Engineer: How does a small helical binder hold on to a stretch of helices that is mostly hydrophobic but dotted with polar and charged groups? The target is a phasin domain-containing protein from Oxalobacteraceae, and the binder is a 63-residue minibinder.

The target sequence is: MNSFVETISPAAKNHVEARIDYFSDLTVATLQSVRKLSEVNLQFSRDWLQDSTEALRTALLTPATERAPADTPSIEQVAHKLQAWQQQLNQVATEFQTSINQVVQQHAPQAARTATELAEAVTQKAAAQADQQLRLHKAAGKEILDQAHQFAAVATQNRSMEQPASMQSADGEGNKN

The starting binder is: QSLFANAFNKVFKAYVVNASLYKLYAAIKKAAEDDDDDSDEEVLSAYSFYQSAVEWAEEDENQ

Structure prediction before any mutation:
Amino acid sequence: MNSFVETISPAAKNHVEARIDYFSDLTVATLQSVRKLSEVNLQFSRDWLQDSTEALRTALLTPATERAPADTPSIEQVAHKLQAWQQQLNQVATEFQTSINQVVQQHAPQAARTATELAEAVTQKAAAQADQQLRLHKAAGKEILDQAHQFAAVATQNRSMEQPASMQSADGEGNKN
Amino acid sequence: QSLFANAFNKVFKAYVVNASLYKLYAAIKKAAEDDDDDSDEEVLSAYSFYQSAVEWAEEDENQ
């Protein structure tokens, strides 16, 4: 076992644990928001079914002479219920965003601390070996991620005209002549 | 709707960063077992890839 791995391994373990806790809390917040969204939609669907069933019963079983205009849903009453449902959906979306941002901020100090500790451990051991080698590996990794990001962006946007232009746009440094 | 997309995007970015970090941790564990110069270089390469994933995730947050 070499001392390089022994120095980095505790810092890497601490950072992995911090990242696991962060992702776990993100996942829980997401699942809770999905549950709330489902509850809002189910409550709206149940209320819609109950209103529709009551209107049908009134139409079939209530004589016309006993019906009041208030027994018939108006366009304004339906629009108000749809607007209320939309407001509930917006509130769930806002609460989801707030919950995610709270998880991010709750974990930020530990994430920064463990990331700094890992970076210091790697830098301390790599400083004598090859700062150039670390920079070369970082550049190669970024190039691979940039290609994956461009592929994902093209697949998402349904417009593929950007593939060659994106590579040429990244070539702005060659423009010194 | 855009608030849901933004929040899901943060979760997706966290997943990608965590996947790159797990790859680094696996390389560290392998280097501890193999005691080999190629293992140390693989650890540094995996760390560089992890840093690139973090930069990618932070870059998109500003947009």

Analyst: All structures and changes in binding here are computed predictions, and no measurement confirms them. The binder's first helix makes most of the contacts. Its Phe4 and Phe8 meet a hydrophobic patch around target Phe96, while its Leu21, Tyr22, Tyr25 and Ile28 lie along the target from Ile8 to Ile20. The second helix covers the target's own Phe4 and reaches target Val122.

Engineer: What does the first trial, N18D, do?

Analyst: It is predicted to be advantageous and is carried forward. In the binder's first helix, Asn18 hydrogen-bonds to the side chain and backbone of target Arg19. Asp18 still rests against that arginine but forms a salt bridge instead. The likely benefit is a complementary charge with almost no change in size.

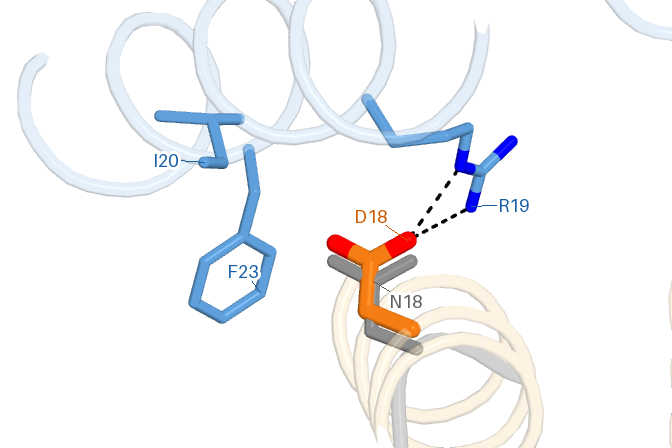
N18D is shown near target Arg19, Ile20 and Phe23, with the old side chain gray, the new one orange and target residues blue. In every panel, a dashed line is a polar contact in that particular model; the text counts only contacts that most of the models share.

Engineer: And F8V/L44S, with a substitution in each helix?

Analyst: The pair is predicted to be damaging and is dropped. Binder Val8 still touches target Phe96, but Ser44 loses the leucine's contact with target Phe4. The binder shifts: its Ala32 reaches target Val5, while its Leu3 leaves target Ala93 and its Phe4 leaves target Leu37 and Val92. Smaller side chains probably loosen the packing, though neither can be blamed alone.

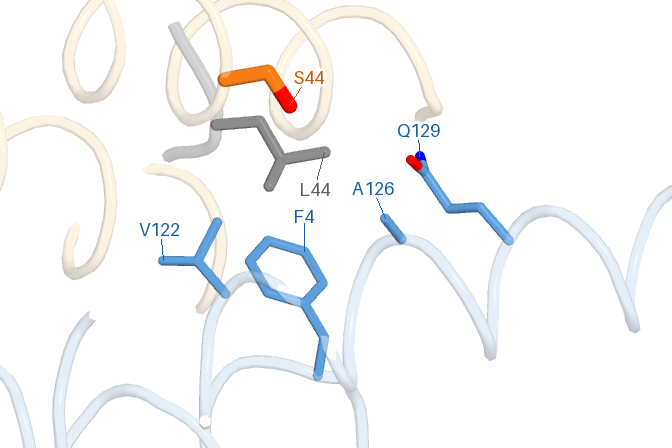
L44S is shown with target Phe4, Val122, Ala126 and Gln129.

Engineer: What about F8L/V11Q in the first helix?

Analyst: That is predicted to be severely damaging. In the best design so far, binder Phe8 lies against target Phe96 and binder Val11 against target Ile100. The variant cannot be placed reliably, so its contacts are unknown. Removing a ring and adding a polar amide may both suit this greasy patch poorly.

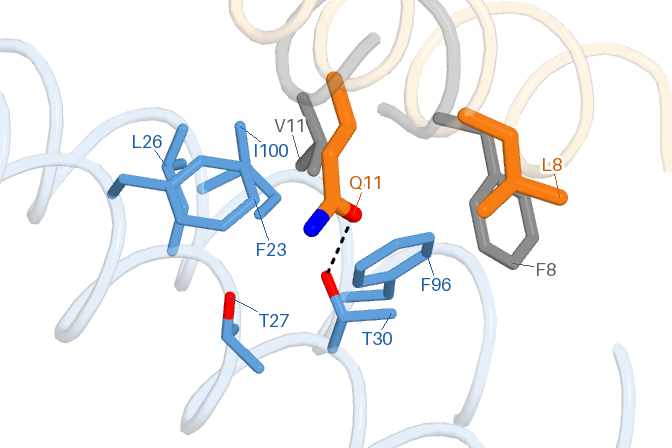
F8L/V11Q is shown with target residues including Phe23, Phe96 and Ile100.

Engineer: How does D37E fare?

Analyst: It is predicted to be tolerated, with no real change, and like other neutral variants it is not kept. This position in the binder's second helix has no lasting target contact with either acid, and the charge stays the same.

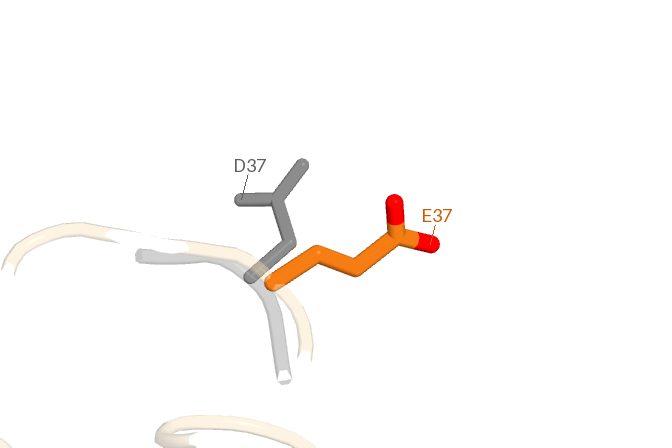
D37E is shown with the old binder laid onto the new pose and no target residue close enough to draw.

Engineer: What happens with D35M/D36Y, in the loop between the helices?

Analyst: The prediction is a strongly damaging change. Beforehand, binder Asp35 only grazes target Met1 and Asn2, and binder Asp36 has no steady partner. Afterward there is no dependable binding arrangement. Such light contacts do not explain the loss, although removing the loop's negative charges might.

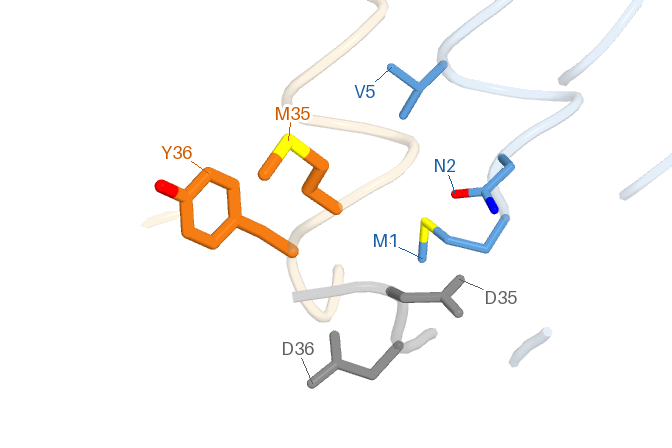
D35M/D36Y is laid onto the earlier design's pose, near target Met1, Asn2 and Val5.

Engineer: Back at binder position 18, what does D18Y do?

Analyst: It is predicted to be severely damaging, so Asp18 stays. The tyrosine lies against target Arg19 and Ile20, but the salt bridge disappears and binder Val17 loses touch with the arginine. An aromatic ring seems a poor replacement for a compact, charged partner here.

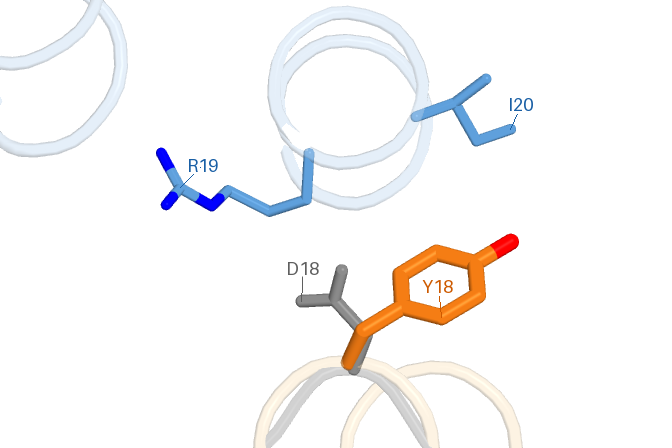
D18Y is shown by target Arg19 and Ile20, with the old binder laid onto the new pose.

Engineer: And A14E, one helical turn away?

Analyst: This one is predicted to be advantageous, and it joins N18D in the best design so far. Binder Ala14 offers only a backbone hydrogen bond with target Arg19. Glu14 keeps that, adds a salt bridge to the arginine, hydrogen-bonds to target Tyr22 and rests against target Tyr22 and Leu26. Binder Val17 loses its packing with Arg19. Glutamate plausibly fits because its carboxylate serves the polar groups while its methylenes cover hydrophobic surface.

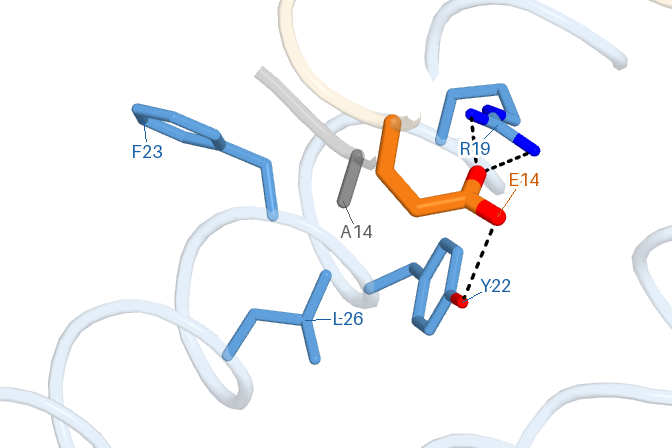
A14E is shown with target Arg19, Tyr22, Phe23 and Leu26.

Engineer: What about Y15M, next door?

Analyst: It is predicted to be tolerated without gain, so Tyr15 remains. Either side chain meets target Phe23, and in the variant binder Val11 trades target Ile100 for Phe23. A flexible hydrophobic chain apparently serves about as well as the ring.

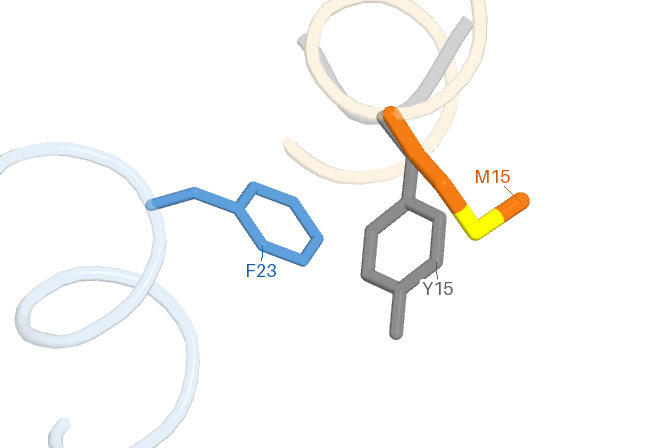
Y15M is shown beside target Phe23.

Engineer: How does V17Q/S52Y compare?

Analyst: Together they are predicted to be highly damaging. Binder Val17, in the first helix, only brushes target Arg19, and binder Ser52, in the second, holds no target contact. The variant has no trustworthy placement, so the contacts reveal neither the cause nor the substitution responsible.

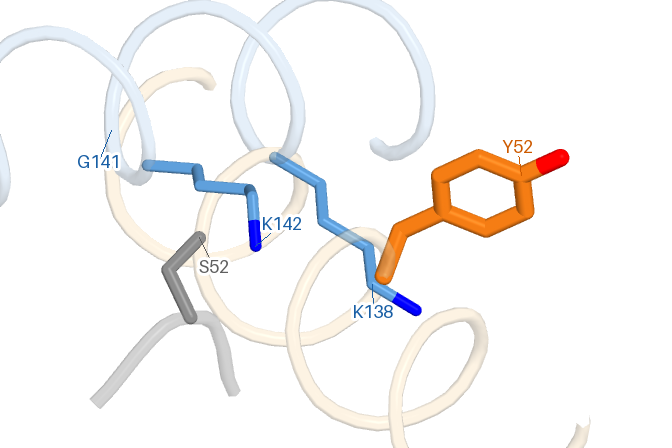
S52Y is laid onto the earlier design's pose, near target Lys138, Gly141 and Lys142.

Engineer: And L3Q/L44M?

Analyst: The pair is predicted to be tolerated, leaving the best design so far unchanged. Near the binder's N-terminus, Gln3 exchanges the leucine's packing against target Ala93 for a hydrogen bond to target Thr94. Binder Met44 retains target Phe4 and adds Val122, while binder Tyr47 loses target Ala119. The gains and losses may simply cancel.

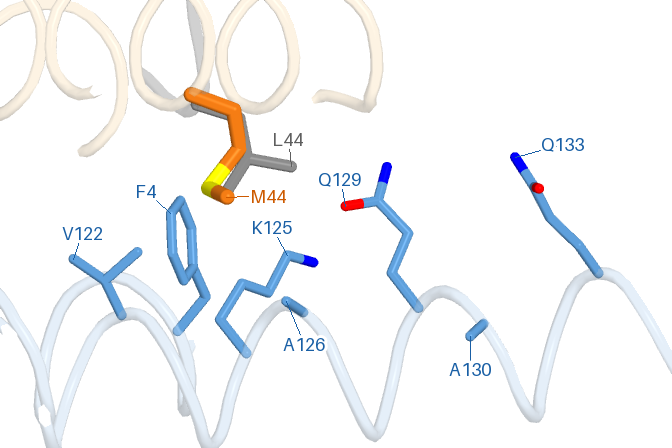
L44M is shown with target residues including Phe4, Val122 and Ala126.

Engineer: What comes of A31L/Q51M?

Analyst: It is predicted to be neutral and is not adopted. In the binder's first helix, Ala31 touches target Val5, and Leu31 reaches target Phe4 too. Position 51, in the second helix, has no steady contact either way. Elsewhere, binder Asp40 forms a salt bridge with target Lys125 and binder Glu41 hydrogen-bonds to target Gln129, but binder Tyr22 and Tyr47 lose target Val16 and Ala119, respectively. New contacts need not bring a net gain.

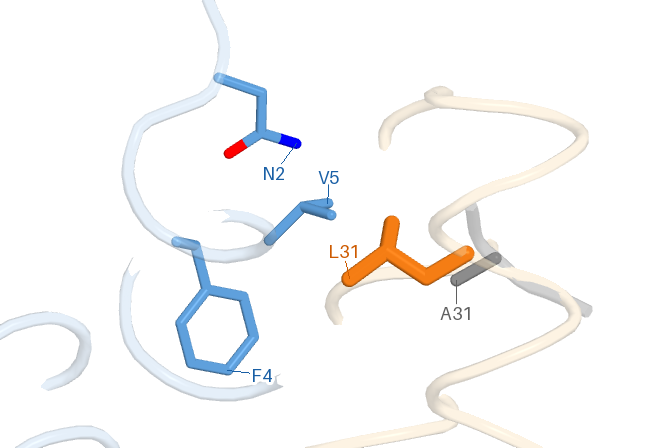
A31L is shown with target Asn2, Phe4 and Val5.

Engineer: Returning to the loop, what does D35E do?

Analyst: Glutamate is predicted to be tolerated but no better, so Asp35 stays. The aspartate rests against target Met1, whereas Glu35 has no stable partner. That suggests the contact is dispensable, at least while the charge remains.

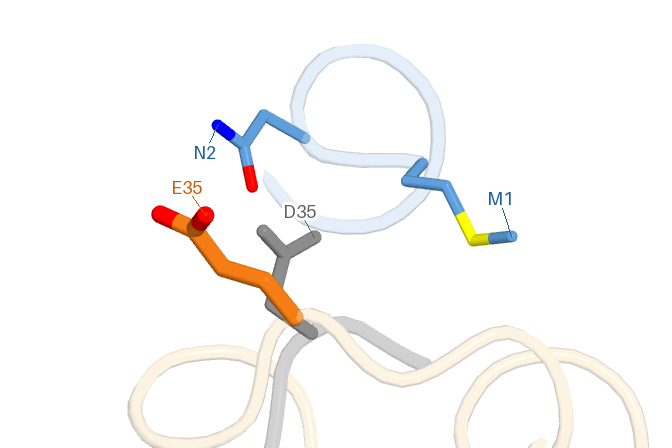
D35E is shown near target Met1 and Asn2.

Engineer: And D40E/S48E in the second helix?

Analyst: This trial is predicted to be tolerated, with nothing carried forward. Binder Glu40 stays against target Phe4 but gives up the aspartate's hydrogen bond to target Asn2. Binder position 48 has no lasting contact before or after. The hydrogen bond appears to be inessential.

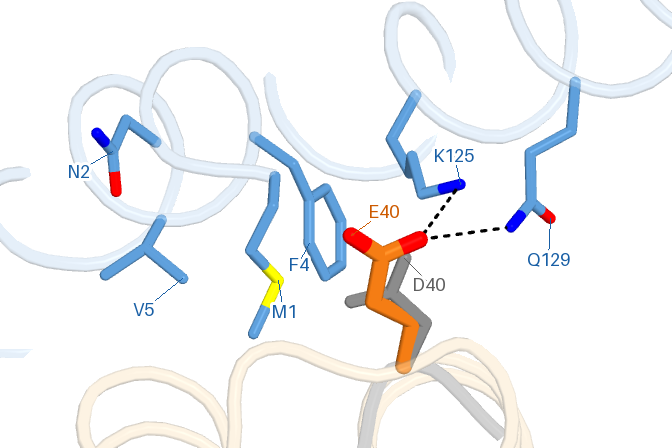
D40E is shown with target residues including Asn2, Phe4 and Lys125.

Engineer: What about L3F?

Analyst: It is predicted to be damaging. Binder Phe3 touches target Ala93 as the leucine does, but neighboring binder Phe4 loses that residue. Binder Glu14 loses its backbone hydrogen bond with target Arg19 and binder Val11 leaves target Ile100, although both gain target Phe23. The bulky ring may disturb how the whole helix sits.

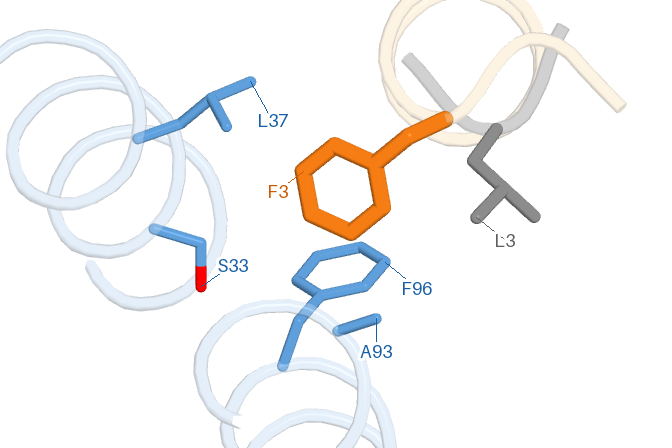
L3F is shown by target Ser33, Leu37, Ala93 and Phe96, with the old binder laid onto the new pose.

Engineer: How does V16S turn out?

Analyst: No appreciable change is predicted, and Val16 is retained. Neither side chain at this first-helix position steadily engages the target, which probably explains why a small polar group is tolerated.

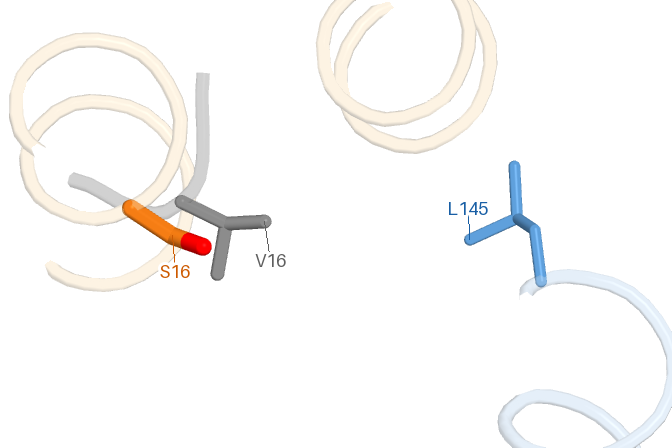
V16S is shown with target Leu145.

Engineer: And D35S?

Analyst: Serine is predicted to be severely damaging. Binder Asp35 touches target Met1, while the variant cannot be positioned with confidence. Since glutamate is tolerated without that contact, and the variants with uncharged serine or methionine both fare badly, the likeliest requirement is negative charge. The contacts do not show what that charge does.

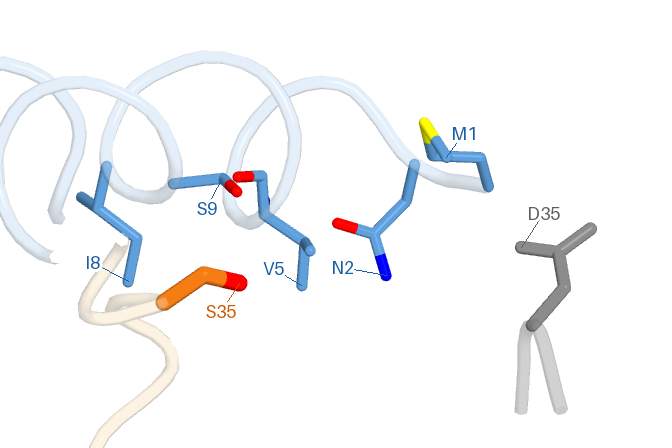
D35S is laid onto the earlier design's pose, near target residues including Met1, Asn2 and Val5.

Engineer: What does F12Y/E59D do?

Analyst: The pair is predicted to be advantageous, and both enter the best design so far. Tyr12 adds a hydroxyl in the binder's first helix, and Asp59 shortens an acid in its C-terminal loop. Neither position has a steady target contact before or after. Binder Val11 gains target Phe23, but that also happens with neutral Y15M and damaging L3F. The contacts leave the gain unexplained, and neither substitution can take sole credit.

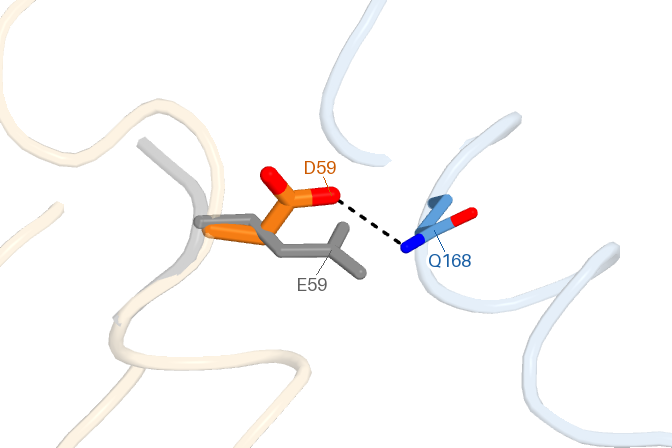
E59D is shown with target Gln168, with the old binder laid onto the new pose.

Engineer: And D37E/D40R?

Analyst: It is predicted to be tolerated, with no advantage, and is not kept. Binder position 37 goes from no steady contact to skimming target Gln129. Binder Arg40 lies against target Phe4 just as Asp40 does, suggesting that this packing depends little on charge.

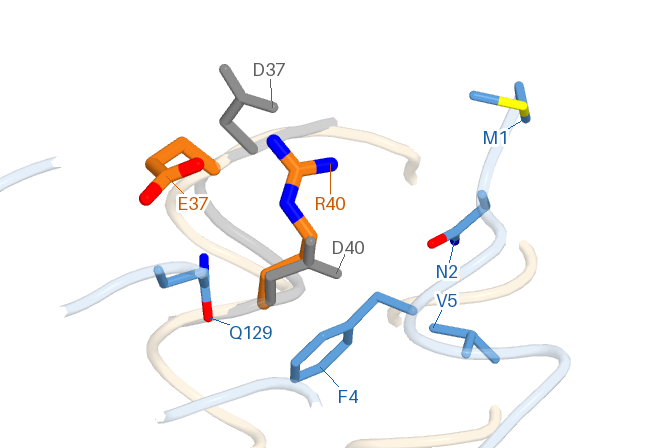
D37E/D40R is shown with target residues including Asn2, Phe4 and Gln129.

Engineer: Which design is best overall?

Analyst: The one carrying F12Y/A14E/N18D/E59D, a combination predicted to be strongly advantageous over the start. Its sequence is: QSLFANAFNKVYKEYVVDASLYKLYAAIKKAAEDDDDDSDEEVLSAYSFYQSAVEWAEDDENQ

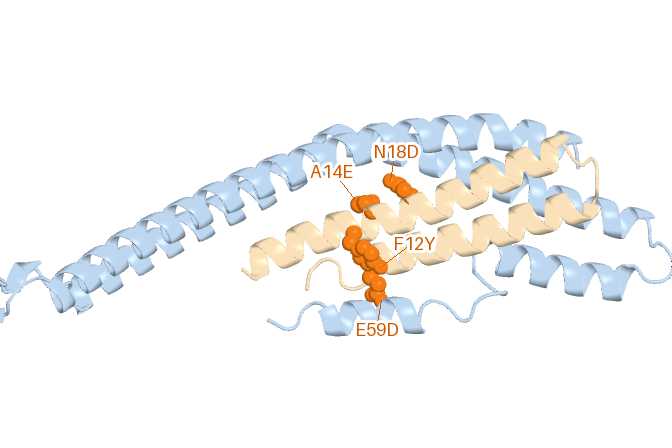
The whole final complex is shown with the target pale blue, the binder pale orange and the side chains that differ from the start as orange spheres.

Engineer: So what does this target want from a binder?

Analyst: The predictions favor a long hydrophobic face with acids placed around target Arg19. Binder Asp18 and Glu14 both pair with that arginine, and each brings a predicted gain as a single substitution. The longer Glu14 also reaches target Tyr22 and Leu26. Binder loop position 35 favors an acid too, either aspartate or glutamate.

On the hydrophobic face, binder Phe4, Ala7 and Phe8 cover target Phe96, while binder Val11 and Tyr15 meet target Phe23, with methionine acceptable at 15. Binder Leu21, Tyr22, Tyr25 and Ile28 follow the target's N-terminal helical stretch, and binder Val43, Leu44 and Tyr47 cover target Phe4 and the region around Val122. Many of these are never varied, so their roles rest on modelled contacts alone.

The predictions argue against tyrosine at binder position 18, phenylalanine at 3 and loss of the charge at 35. They also disfavor shrinking binder Phe8 while making position 11 or 44 polar, and the pair V17Q/S52Y, though those effects are seen only in combination.